A lone glutamate stands out in this patch of acyl carrier protein from Actinomycetes: it is the only acidic side chain in a site made mostly of oily residues, with a few histidines and glutamines. The binder is a nanobody, a single antibody domain that reaches its target mainly through three loops, CDR1, CDR2 and CDR3. Everything said here about binding, like every structure, is computed, not measured.

Target, acyl carrier protein: MATENTEPDKADTGPGTDPPPRPPQSHEEKVIAGIWAELLGVPDPPADVSFFQLGGYSLSLMRVGARLQEHFGLVVPIPDLFENVTVEAQAALVEKLFDQQLTELGE
Starting nanobody, the first working design: QVKLEESGGGSVQAGGSLRLSCAASGHLFNPLRYGWFRQVPGKEREGVARIVTKSGLTWYADSVRDRFTISQDNAKNTVYLQMNSLKLEDTAIYYCTLVMVREDNPYSSKPVWGQGTQVTVSS

Co-folded model of the target and the binder:
């Protein structure tokens, strides 16, 4: 049977042989990764790995939200933090919030 | 009642420069960021640049990166957009925005919009 080295190839799910995680690429992703590195004590967090897989928990995610608000100048709703738990998802969230907070909250 | 007033718009030949200003008046409660948007009639408004009031972090649309510079003077509650190397496609109405935390709900924010200033680039 296949050892756990998998994958010379196709989408076979072998434990422990996932492809290498993606590094942060955009400016927002690099900023967010820096915030995560500080709060989690994990250098160079990948852009596509869950905050919770890197040792985060609910309080530390709320601290990320506070750092995002200070750094990007926007309010980050708590449900959105819990729905967007990778560096790349948080970068996309920041862009979405910029648009939403200009459009939906101007009464 | 915060109000935003843009100035500095006008007509310029392609390759030229303009500097837009946007002065905020009234009591600014927990300002988060200024932004510049533009709109060509019949098209959706698009973001051009923004600056975070406290951190100074900037962002630019790809179409204007390296040609436009946003800056702020927080003592005067004013934001600027320096527009260099202007192109025909930069012709639009430019709007200033300021986003602040809502006084009645600190978990939400609201924008204030200026009335817009026309920028026309001709060849």
């Amino acid at each position: 049977m296949a050892t756990e080295n998998t994958e010379p190839d196709k989408a076979d799910t072998g434990p422990g042989t996932d492809p290498p995680p993606r590094p942060p690429q955009s400016h927002e992703e690099k900023v967010i990764a820096g915030i995560w590195a500080e709060l989690l004590g994990v250098p160079d967090p990948p852009a596509d790995v869950s905050f919770f897989q890197l040792g985060g928990y609910s309080l530390s995610l709320m601290r990320v939200g506070a750092r995002l608000q200070e750094h990007f100048g926007l309010v980050v709703p708590i449900p959105d933090l819990f729905e967007n738990v990778t560096v790349e998802a948080q970068a996309a969230l920041v862009e979405k919030l910029f648009d939403q907070q200009l459009t939906e909250l101007g009464e | 009642q915060v109000k935003l007033e843009e100035s500095g718009g006008g007509s310029v030949q392609a390759g030229g420069s303009l500097r837009l200003s946007c002065a905020a008046s009234g009591h600014l409660f927990n300002p988060l960021r200024y932004g510049w948007f533009r709109q060509v009639p019949g098209k959706e408004r698009e973001g051009v640049a923004r600056i975070v009031t406290k951190s100074g972090l900037t962002w630019y649309a790809d179409s204007v990166r390296d040609r436009f510079t946003i800056s702020q003077d927080n003592a005067k509650n004013t934001v600027y957009l320096q527009m260099n190397s202007l192109k025909l496609e930069d012709t639009a109405i430019y709007y200033c925005t300021l986003v602040m935390v809502r006084e009645d709900n600190p978990y939400s924010s609201k924008p204030v919009w200026g009335q817009g200033t026309q920028v026309t680039v001709s060849s």

Numbering runs sequentially along each chain, so the nanobody numbers do not follow an antibody scheme. The glutamate is the target's Glu70. Around it lie the target's His27, His71, Phe72, Gly73, Leu74, Val75 and Ile78, and a helix carrying Phe98, Gln101, Leu102, Leu105 and Gly106. In the starting model, the binder's CDR1 and CDR2 cover the stretch from His71 to Leu74, while CDR3 and some framework residues lean on the helix. Each step below is compared with the working design of that moment.

## Step 1: Lys110→Arg

Relative to the working design, Lys110→Arg probably binds about the same, so the prediction gives no reason to carry it forward. Residue 110 is in the binder's CDR3, and neither the lysine nor the arginine holds a steady contact with the target. Both side chains are long and positively charged, which likely makes this a quiet swap.

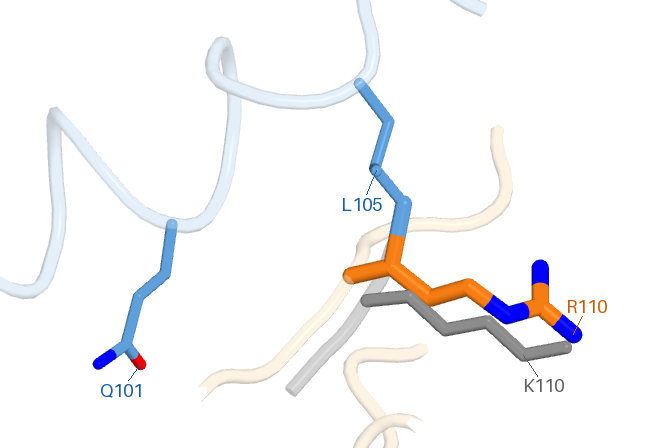
Lys110→Arg in the binder, with the old side chain in gray, the new one in orange and the target's Gln101 and Leu105 in blue. Here and below, any dashes link polar atoms that lie close in one sampled model; a bond that most other predictions lack is treated as absent in the text.

## Step 2: Arg33→Gln

What happens to predicted binding with Arg33→Gln is that it goes up, and the change is kept. In CDR1, the binder's Arg33 hydrogen-bonds to the backbone of the target's Gly73 and lies against Phe98. Gln33 bonds to the backbone of both Phe72 and Gly73, and also to Gln101. The binder shifts on the target, and Phe37 in its framework picks up Leu105 and Gly106, while Ser109 gives up its hydrogen bond to Gln101. A neutral, polar side chain probably suits this mix of exposed backbone and glutamine.

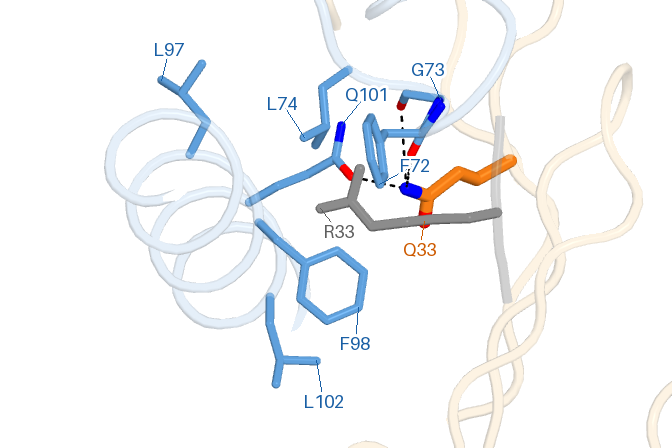
Arg33→Gln in the binder, near the target's Phe72, Gly73, Phe98 and Gln101.

## Step 3: Arg50→Tyr

Tagged Arg50→Tyr; the binder is now predicted to bind the target more readily, and tyrosine enters the working design. After the previous shift, Arg50 in CDR2 touches the target's Phe98, Gln101 and Leu102 and hydrogen-bonds to Gln101. Tyr50 keeps only Phe98. Gln33 also loses its bond to the backbone of Phe72, so the contact list looks thinner, not richer. One aromatic ring against another may be part of the gain, but the contacts don't fully explain it.

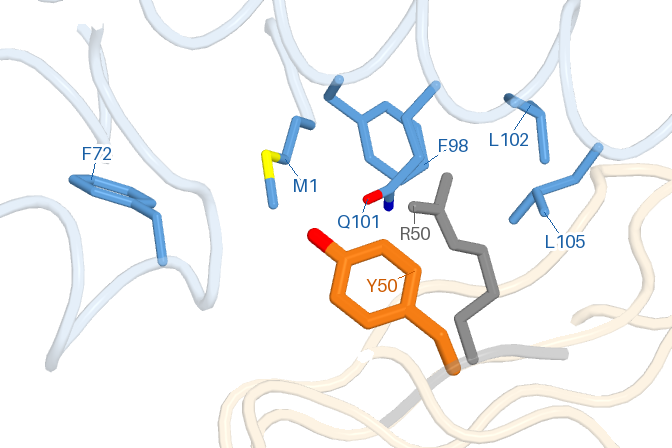
Arg50→Tyr in the binder, near the target's Phe98, Gln101 and Leu102.

## Step 4: Leu57→Glu

Here's my read on Leu57→Glu: probably a large loss in predicted affinity, so leucine stays. The binder's Leu57, in CDR2, rests against the target's Phe72, oily against oily. With glutamate, the model no longer settles on a dependable arrangement, so there are no new contacts to read. A charged side chain is likely a poor stand-in for leucine beside Phe72, at least with the rest of the design as it is.

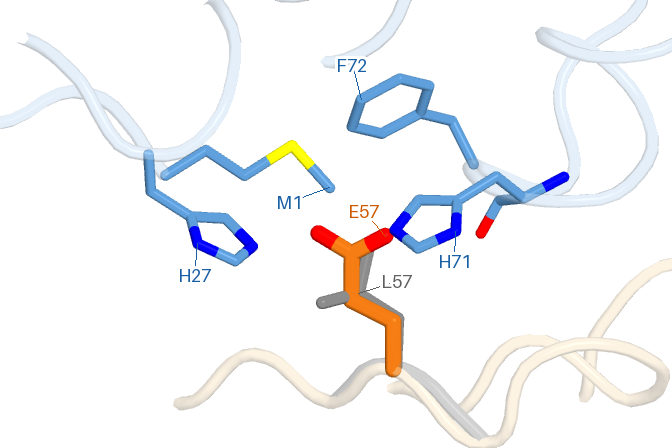
Leu57→Glu in the binder, laid onto the earlier design's pose, near the target's His27, His71 and Phe72.

## Step 5: Leu32→Ile and Tyr107→Met

By the model's reckoning, the variant with Leu32→Ile and Tyr107→Met is a much weaker binder than the working design, and neither change is kept. In CDR1, Ile32 still touches the target's Gln69 and Gly73 and adds Leu74. In CDR3, Met107 keeps Ile78 and adds Pro77. The visible loss is elsewhere: the binder's Gln33 drops its hydrogen bond to the backbone of Gly73. That may contribute, but the size of the fall is not explained, and the two changes can't be told apart.

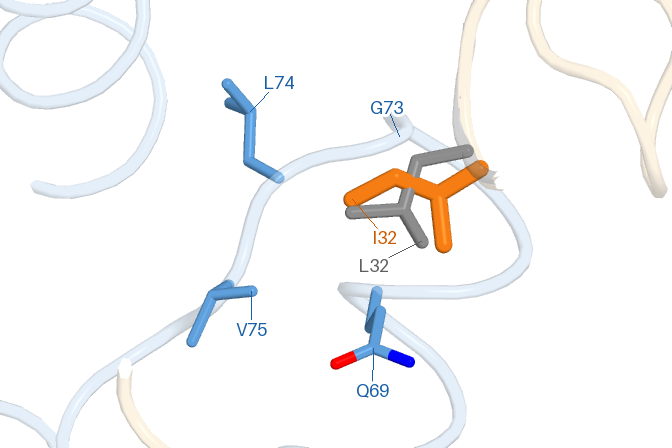
Leu32→Ile in the binder, near the target's Gln69, Gly73 and Leu74.

## Step 6: Asn30→Asp, Tyr50→Phe, Val52→Ile and Tyr107→Ser

Relative to the working design, the variant with Asn30→Asp, Tyr50→Phe, Val52→Ile and Tyr107→Ser is predicted to bind much worse, and the working design stands. Before the changes, the binder's Tyr50 meets the target's Phe98, Val52 covers Phe72 and Gly73, and Tyr107 touches Ile78, while Asn30 has no steady partner. Afterwards no trustworthy placement emerges. Serine is too small and polar to replace tyrosine's contact with Ile78, which may matter, but the blame can't be divided among the changes.

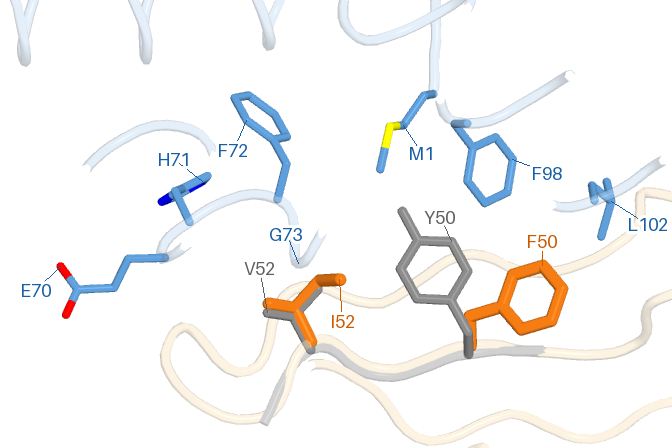
Tyr50→Phe and Val52→Ile in the binder, laid onto the earlier design's pose, near the target's Phe72, Gly73 and Phe98.

## Step 7: Tyr107→Ile

What happens to predicted binding with Tyr107→Ile is that it goes down, by a large margin, and tyrosine remains. Here the CDR3 position is tested alone. The binder's Tyr107 lies against the target's Ile78, and isoleucine is oily enough that a similar contact might seem possible. Yet the model finds no reliable way to seat the variant, and the contacts don't say why.

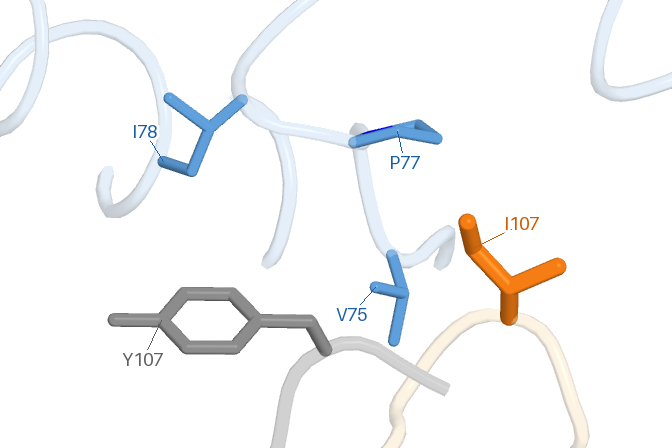
Tyr107→Ile in the binder, laid onto the earlier design's pose, near the target's Val75, Pro77 and Ile78.

## Step 8: Leu32→Val, Ser55→Gln, Tyr107→His and Ser109→Gly

Tagged Leu32→Val, Ser55→Gln, Tyr107→His and Ser109→Gly; the binder is now predicted to bind the target far less readily, and none of the four is kept. The binder's Ser55, in CDR2, hydrogen-bonds to the backbone of the target's His71, and Leu32 covers Gln69 and Gly73. Ser109 only grazes Val75 and Gln101. The variant yields no dependable pose. Glutamine is much larger than serine and may not fit beside His71, though any of the other changes could be at fault.

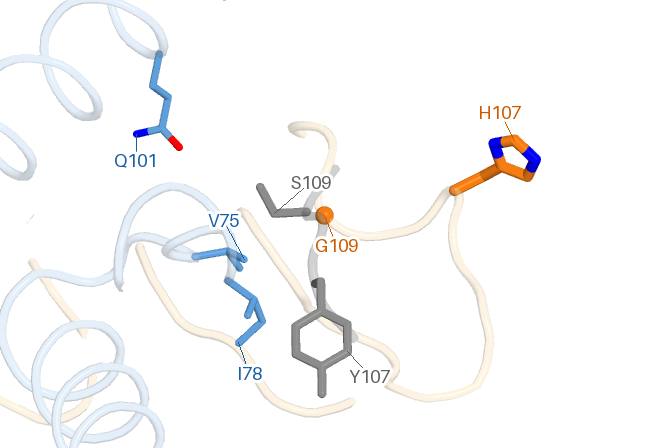
Tyr107→His and Ser109→Gly in the binder, laid onto the earlier design's pose, near the target's Val75, Ile78 and Gln101.

## Step 9: Tyr107→Phe

Here's my read on Tyr107→Phe: probably no real difference in predicted affinity, and the working design keeps its tyrosine. In CDR3, Phe107 rests against the target's Ile78 just as Tyr107 does. The two side chains differ only by a hydroxyl group, which therefore seems to add little at this spot.

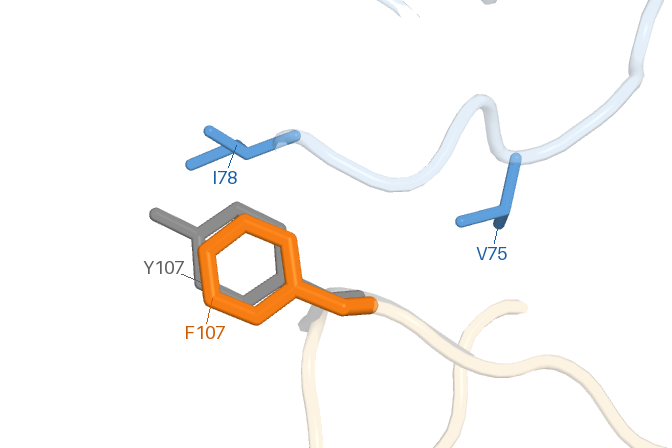
Tyr107→Phe in the binder, near the target's Val75 and Ile78.

## Step 10: Val99→Phe

By the model's reckoning, the Val99→Phe variant is a much weaker binder than the working design, and valine stays. The binder's Val99, in CDR3, lightly meets the target's Gln101 and Leu105. Phe99 presses more firmly on Gln101, but its neighbor Phe37 loses Leu102 and Gly106. The larger ring probably crowds the helix side of the interface, costing more than its own contact returns.

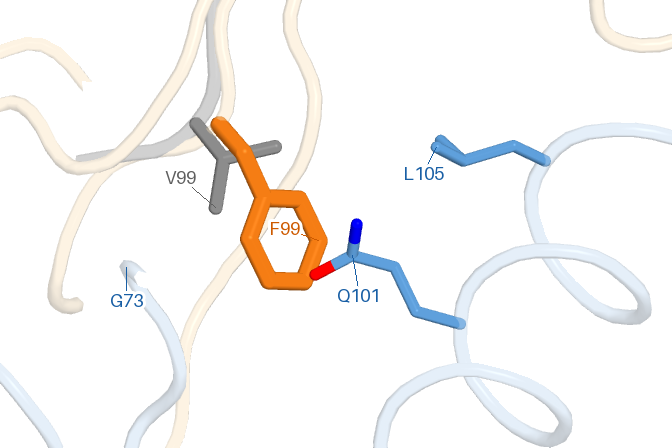
Val99→Phe in the binder, near the target's Gly73, Gln101 and Leu105.

## Step 11: Ser109→Leu

Relative to the working design, Ser109→Leu is predicted to bind much worse, so serine is retained. In CDR3, the binder's Ser109 makes only slight contact with the target's Val75 and Gln101. With leucine there, the model can't place the binder with any assurance. Leucine is considerably bulkier than serine, so lack of room is a likely reason.

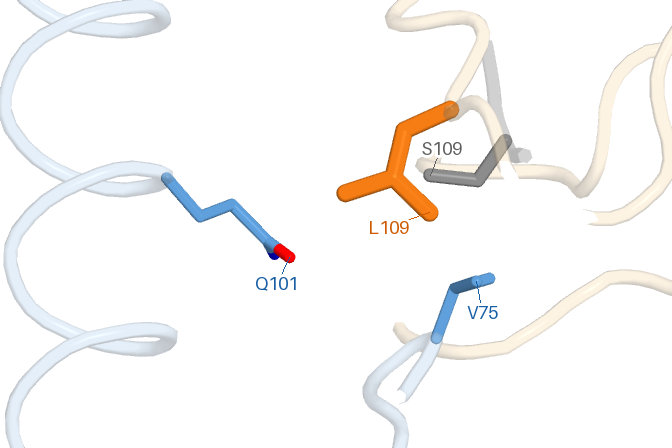
Ser109→Leu in the binder, near the target's Val75 and Gln101.

## Step 12: Leu32→Ile, Leu57→Met, Val101→Trp and Tyr107→Glu

What happens to predicted binding with Leu32→Ile, Leu57→Met, Val101→Trp and Tyr107→Glu is that it goes down steeply, and the working design is unchanged. Beforehand, the binder's Leu57 rests on the target's Phe72, Tyr107 on Ile78, and Val101 skims Gln69 and Val75. No clear binding arrangement survives. A negative charge facing oily Ile78 is a plausible problem, as is a bulky tryptophan in CDR3, but nothing here separates them.

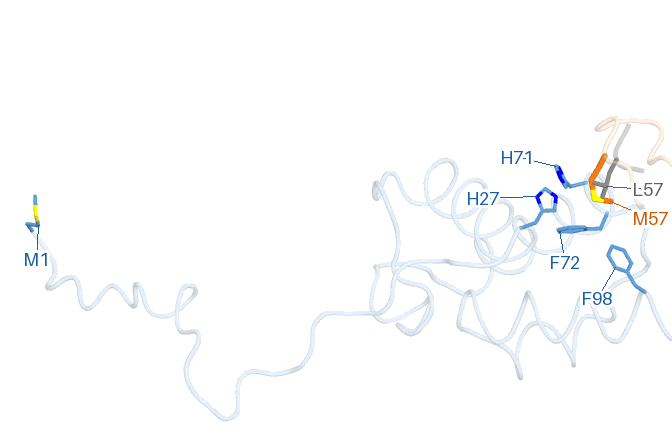
Leu57→Met in the binder, near the target's His27, His71 and Phe72.

## Step 13: Tyr50→Trp, Ser55→Val, Tyr107→Asp and Pro111→Thr

Tagged Tyr50→Trp, Ser55→Val, Tyr107→Asp and Pro111→Thr; the binder is now predicted to bind the target far less readily, and all four are dropped. The binder's Pro111, in CDR3, leans on the target's Leu105, and Ser55 bonds to the backbone of His71. The variant's pose can't be trusted, so its contacts are unknown. Valine's side chain can't make the hydrogen bond that serine makes, which may be one cost among several.

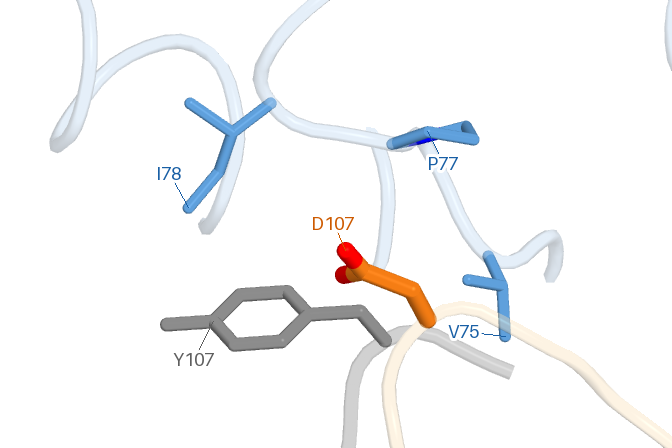
Tyr107→Asp in the binder, near the target's Val75, Pro77 and Ile78.

## Step 14: Tyr50→Arg, Leu57→Glu, Asn105→Asp and Tyr107→Phe

Here's my read on Tyr50→Arg, Leu57→Glu, Asn105→Asp and Tyr107→Phe: probably a gain in predicted affinity, and all four join the working design. In CDR2, the binder's Arg50 still touches the target's Phe98. Glu57 leaves Phe72 and instead contacts and hydrogen-bonds to His27 and His71. Phe107 keeps Ile78, and Asp105 has no steady contact.

An acidic side chain plausibly suits two histidines. Still, Leu57→Glu fails by itself in step 4 and Tyr107→Phe is neutral in step 9, so the gain seems to need Arg50, Asp105 or the combination. Which one is not settled.

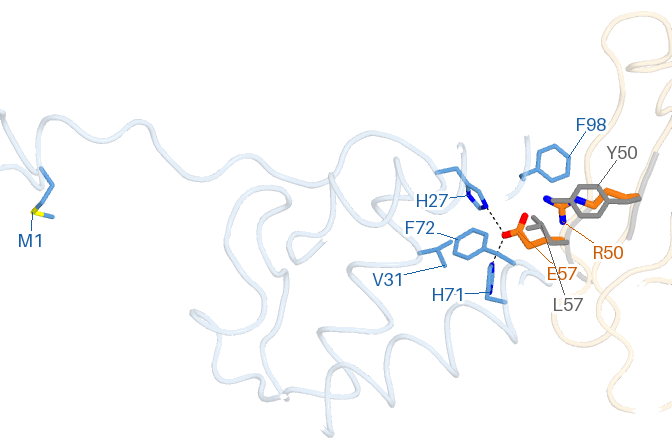
Leu57→Glu and Tyr50→Arg in the binder, near the target's His27, His71, Phe72 and Phe98.

## Step 15: Leu32→Ile, Ser55→Ile, Val99→Leu and Ser108→Asp

By the model's reckoning, the variant with Leu32→Ile, Ser55→Ile, Val99→Leu and Ser108→Asp is a much weaker binder than the working design, and it is set aside. Ile55 still touches the target's His71 but loses the hydrogen bond to its backbone, as an oily side chain must. The binder also shifts: Phe37 and Arg45 in the framework both leave Gly106. Ile32 gains Leu74, and Asp108 grazes Val75 as the serine does. The lost bond may weigh most, but the changes come as a group.

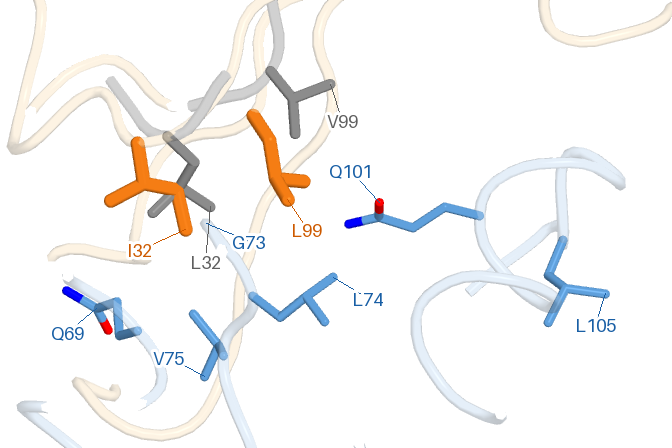
Leu32→Ile and Val99→Leu in the binder, near the target's Gln69, Gly73, Leu74 and Gln101.

## Step 16: Ser109→Thr

Relative to the working design, Ser109→Thr is predicted to bind about the same, and it is not carried forward. The binder's Ser109 brushes the target's Val75 and Gln101, while Thr109 sits more squarely on Val75 and lets Gln101 go. Threonine adds only a methyl group, a small enough increase that the loop probably tolerates it.

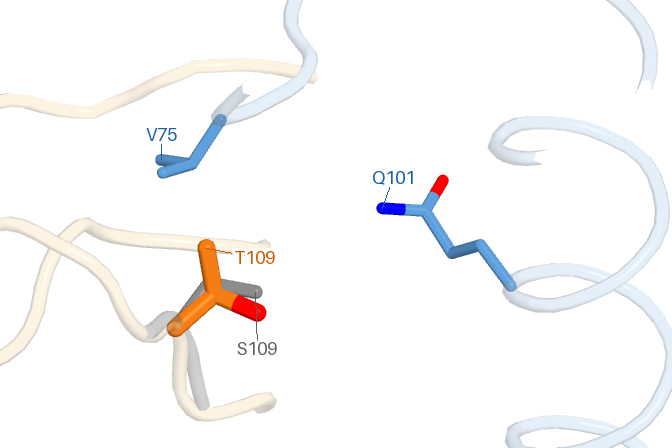
Ser109→Thr in the binder, near the target's Val75 and Gln101.

## Step 17: Gln33→Ser and Ser109→Thr

What happens to predicted binding with Gln33→Ser and Ser109→Thr is that it goes up, and both changes are kept. The binder's Gln33 gives up its hydrogen bonds to Gln101 and the backbone of Gly73, and Ser33 only grazes Gln101. Arg50 takes over, bonding to Gln101 and to the backbone of Phe72 and Gly73. Thr109 settles on Val75.

The shorter serine probably leaves Arg50 more room. Since Ser109→Thr alone is neutral in step 16, the gain comes from Gln33→Ser or from the pairing, and Gln33→Ser is not tested by itself.

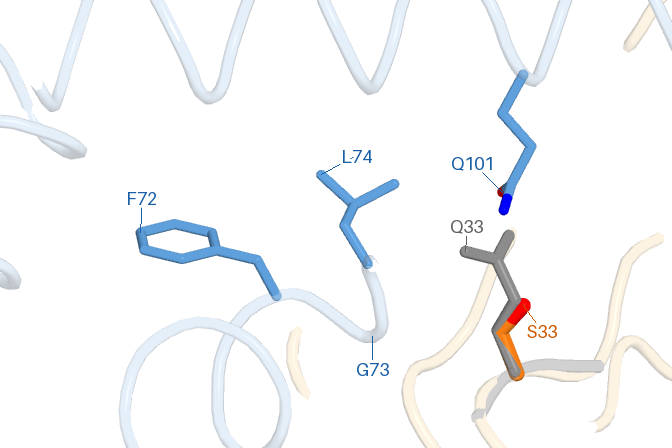
Gln33→Ser in the binder, near the target's Phe72, Gly73 and Gln101.

## Step 18: Leu32→Asn and Lys54→Arg

Tagged Leu32→Asn and Lys54→Arg; the binder is now predicted to bind the target far less readily, and neither change is kept. The binder's Lys54, in CDR2, forms a salt bridge with the target's Glu70, and Leu32 covers Gln69 and Gly73. The variant has no dependable pose. Arginine keeps the positive charge, so polar asparagine in place of oily leucine is the likelier culprit, though the pair is not separated.

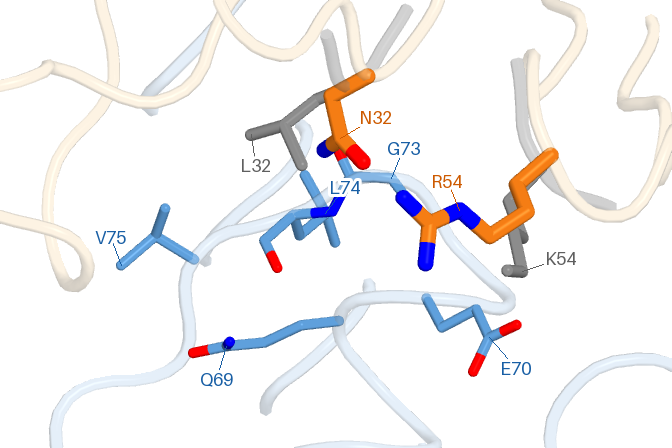
Leu32→Asn and Lys54→Arg in the binder, near the target's Gln69, Glu70 and Gly73.

## Step 19: Phe107→Ala

Here's my read on Phe107→Ala: probably no real difference in predicted affinity, and phenylalanine stays. The binder's Phe107 rests against the target's Ile78. Alanine is too short to keep that contact and only skims Val75. In this version of the binder, the touch on Ile78 therefore seems to contribute little.

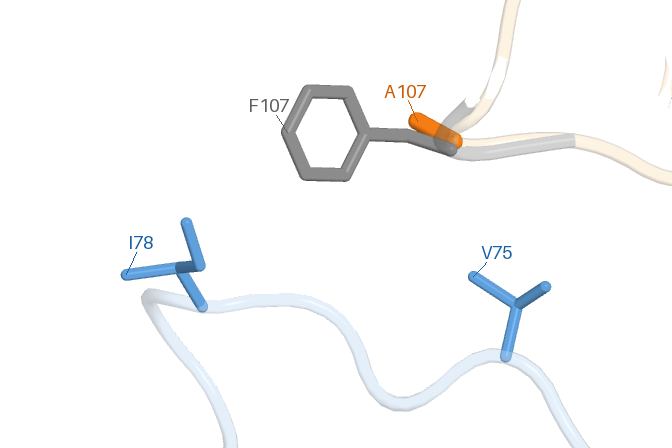
Phe107→Ala in the binder, near the target's Val75 and Ile78.

## The design that comes out ahead

The best design overall is the one reached at step 17. It is predicted to bind far better than the starting nanobody, and its modelled interface is a confident one. It differs from the start by Ser33, Glu57, Asp105, Phe107 and Thr109, with residue 50 back to arginine.

Final nanobody: QVKLEESGGGSVQAGGSLRLSCAASGHLFNPLSYGWFRQVPGKEREGVARIVTKSGETWYADSVRDRFTISQDNAKNTVYLQMNSLKLEDTAIYYCTLVMVREDDPFSTKPVWGQGTQVTVSS

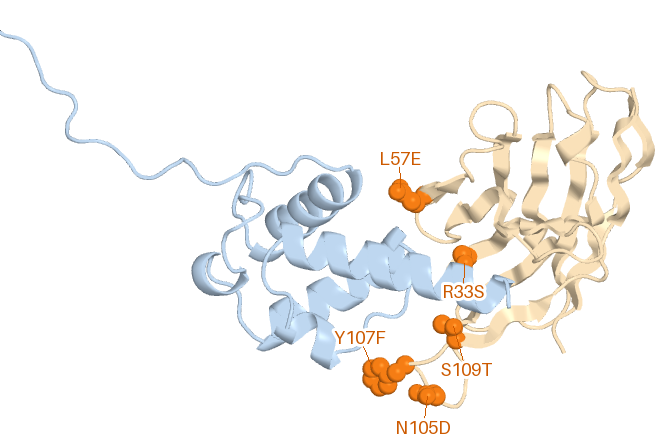
The whole final complex, with the target in pale blue, the binder in pale orange and the side chains that differ from the start as orange spheres.

## What this target wants from a binder

The predictions favor a CDR2 that does most of the polar work. Arg50 reaches Gln101 and the backbone of Phe72 and Gly73 while touching Phe98. Lys54 pairs its positive charge with Glu70, Ser55 bonds to the backbone of His71, and Glu57 answers His27 and His71. Glu57 comes with a caution: it fails alone beside Tyr50 and succeeds only in the company of step 14. Residue 50 also depends on its surroundings, since tyrosine beats arginine in one version and arginine returns in a better one.

At residue 33, a neutral polar side chain is favored over arginine. Glutamine helps by itself, and serine helps further alongside Thr109, probably by making way for Arg50.

The oily contacts want modest, well-fitted side chains. Val99, Pro111 and the framework's Phe37 and Trp113 meet Leu105, while Val52 covers Phe72 and Gly73. Phenylalanine at 99 is predicted to be harmful. Residue 109 should stay small: serine and threonine are equivalent when swapped alone, and leucine fails.

Residue 107 is harder to read. Tyrosine and phenylalanine are interchangeable, and alanine is tolerated in the final design, yet isoleucine fails in an earlier one. Oiliness alone is no guide there.

Leu32, Ser55 and Lys54 are best left alone for now. Every variant that replaces one of them is predicted to be much weaker, but always with other changes present, so their individual importance is likely, not shown.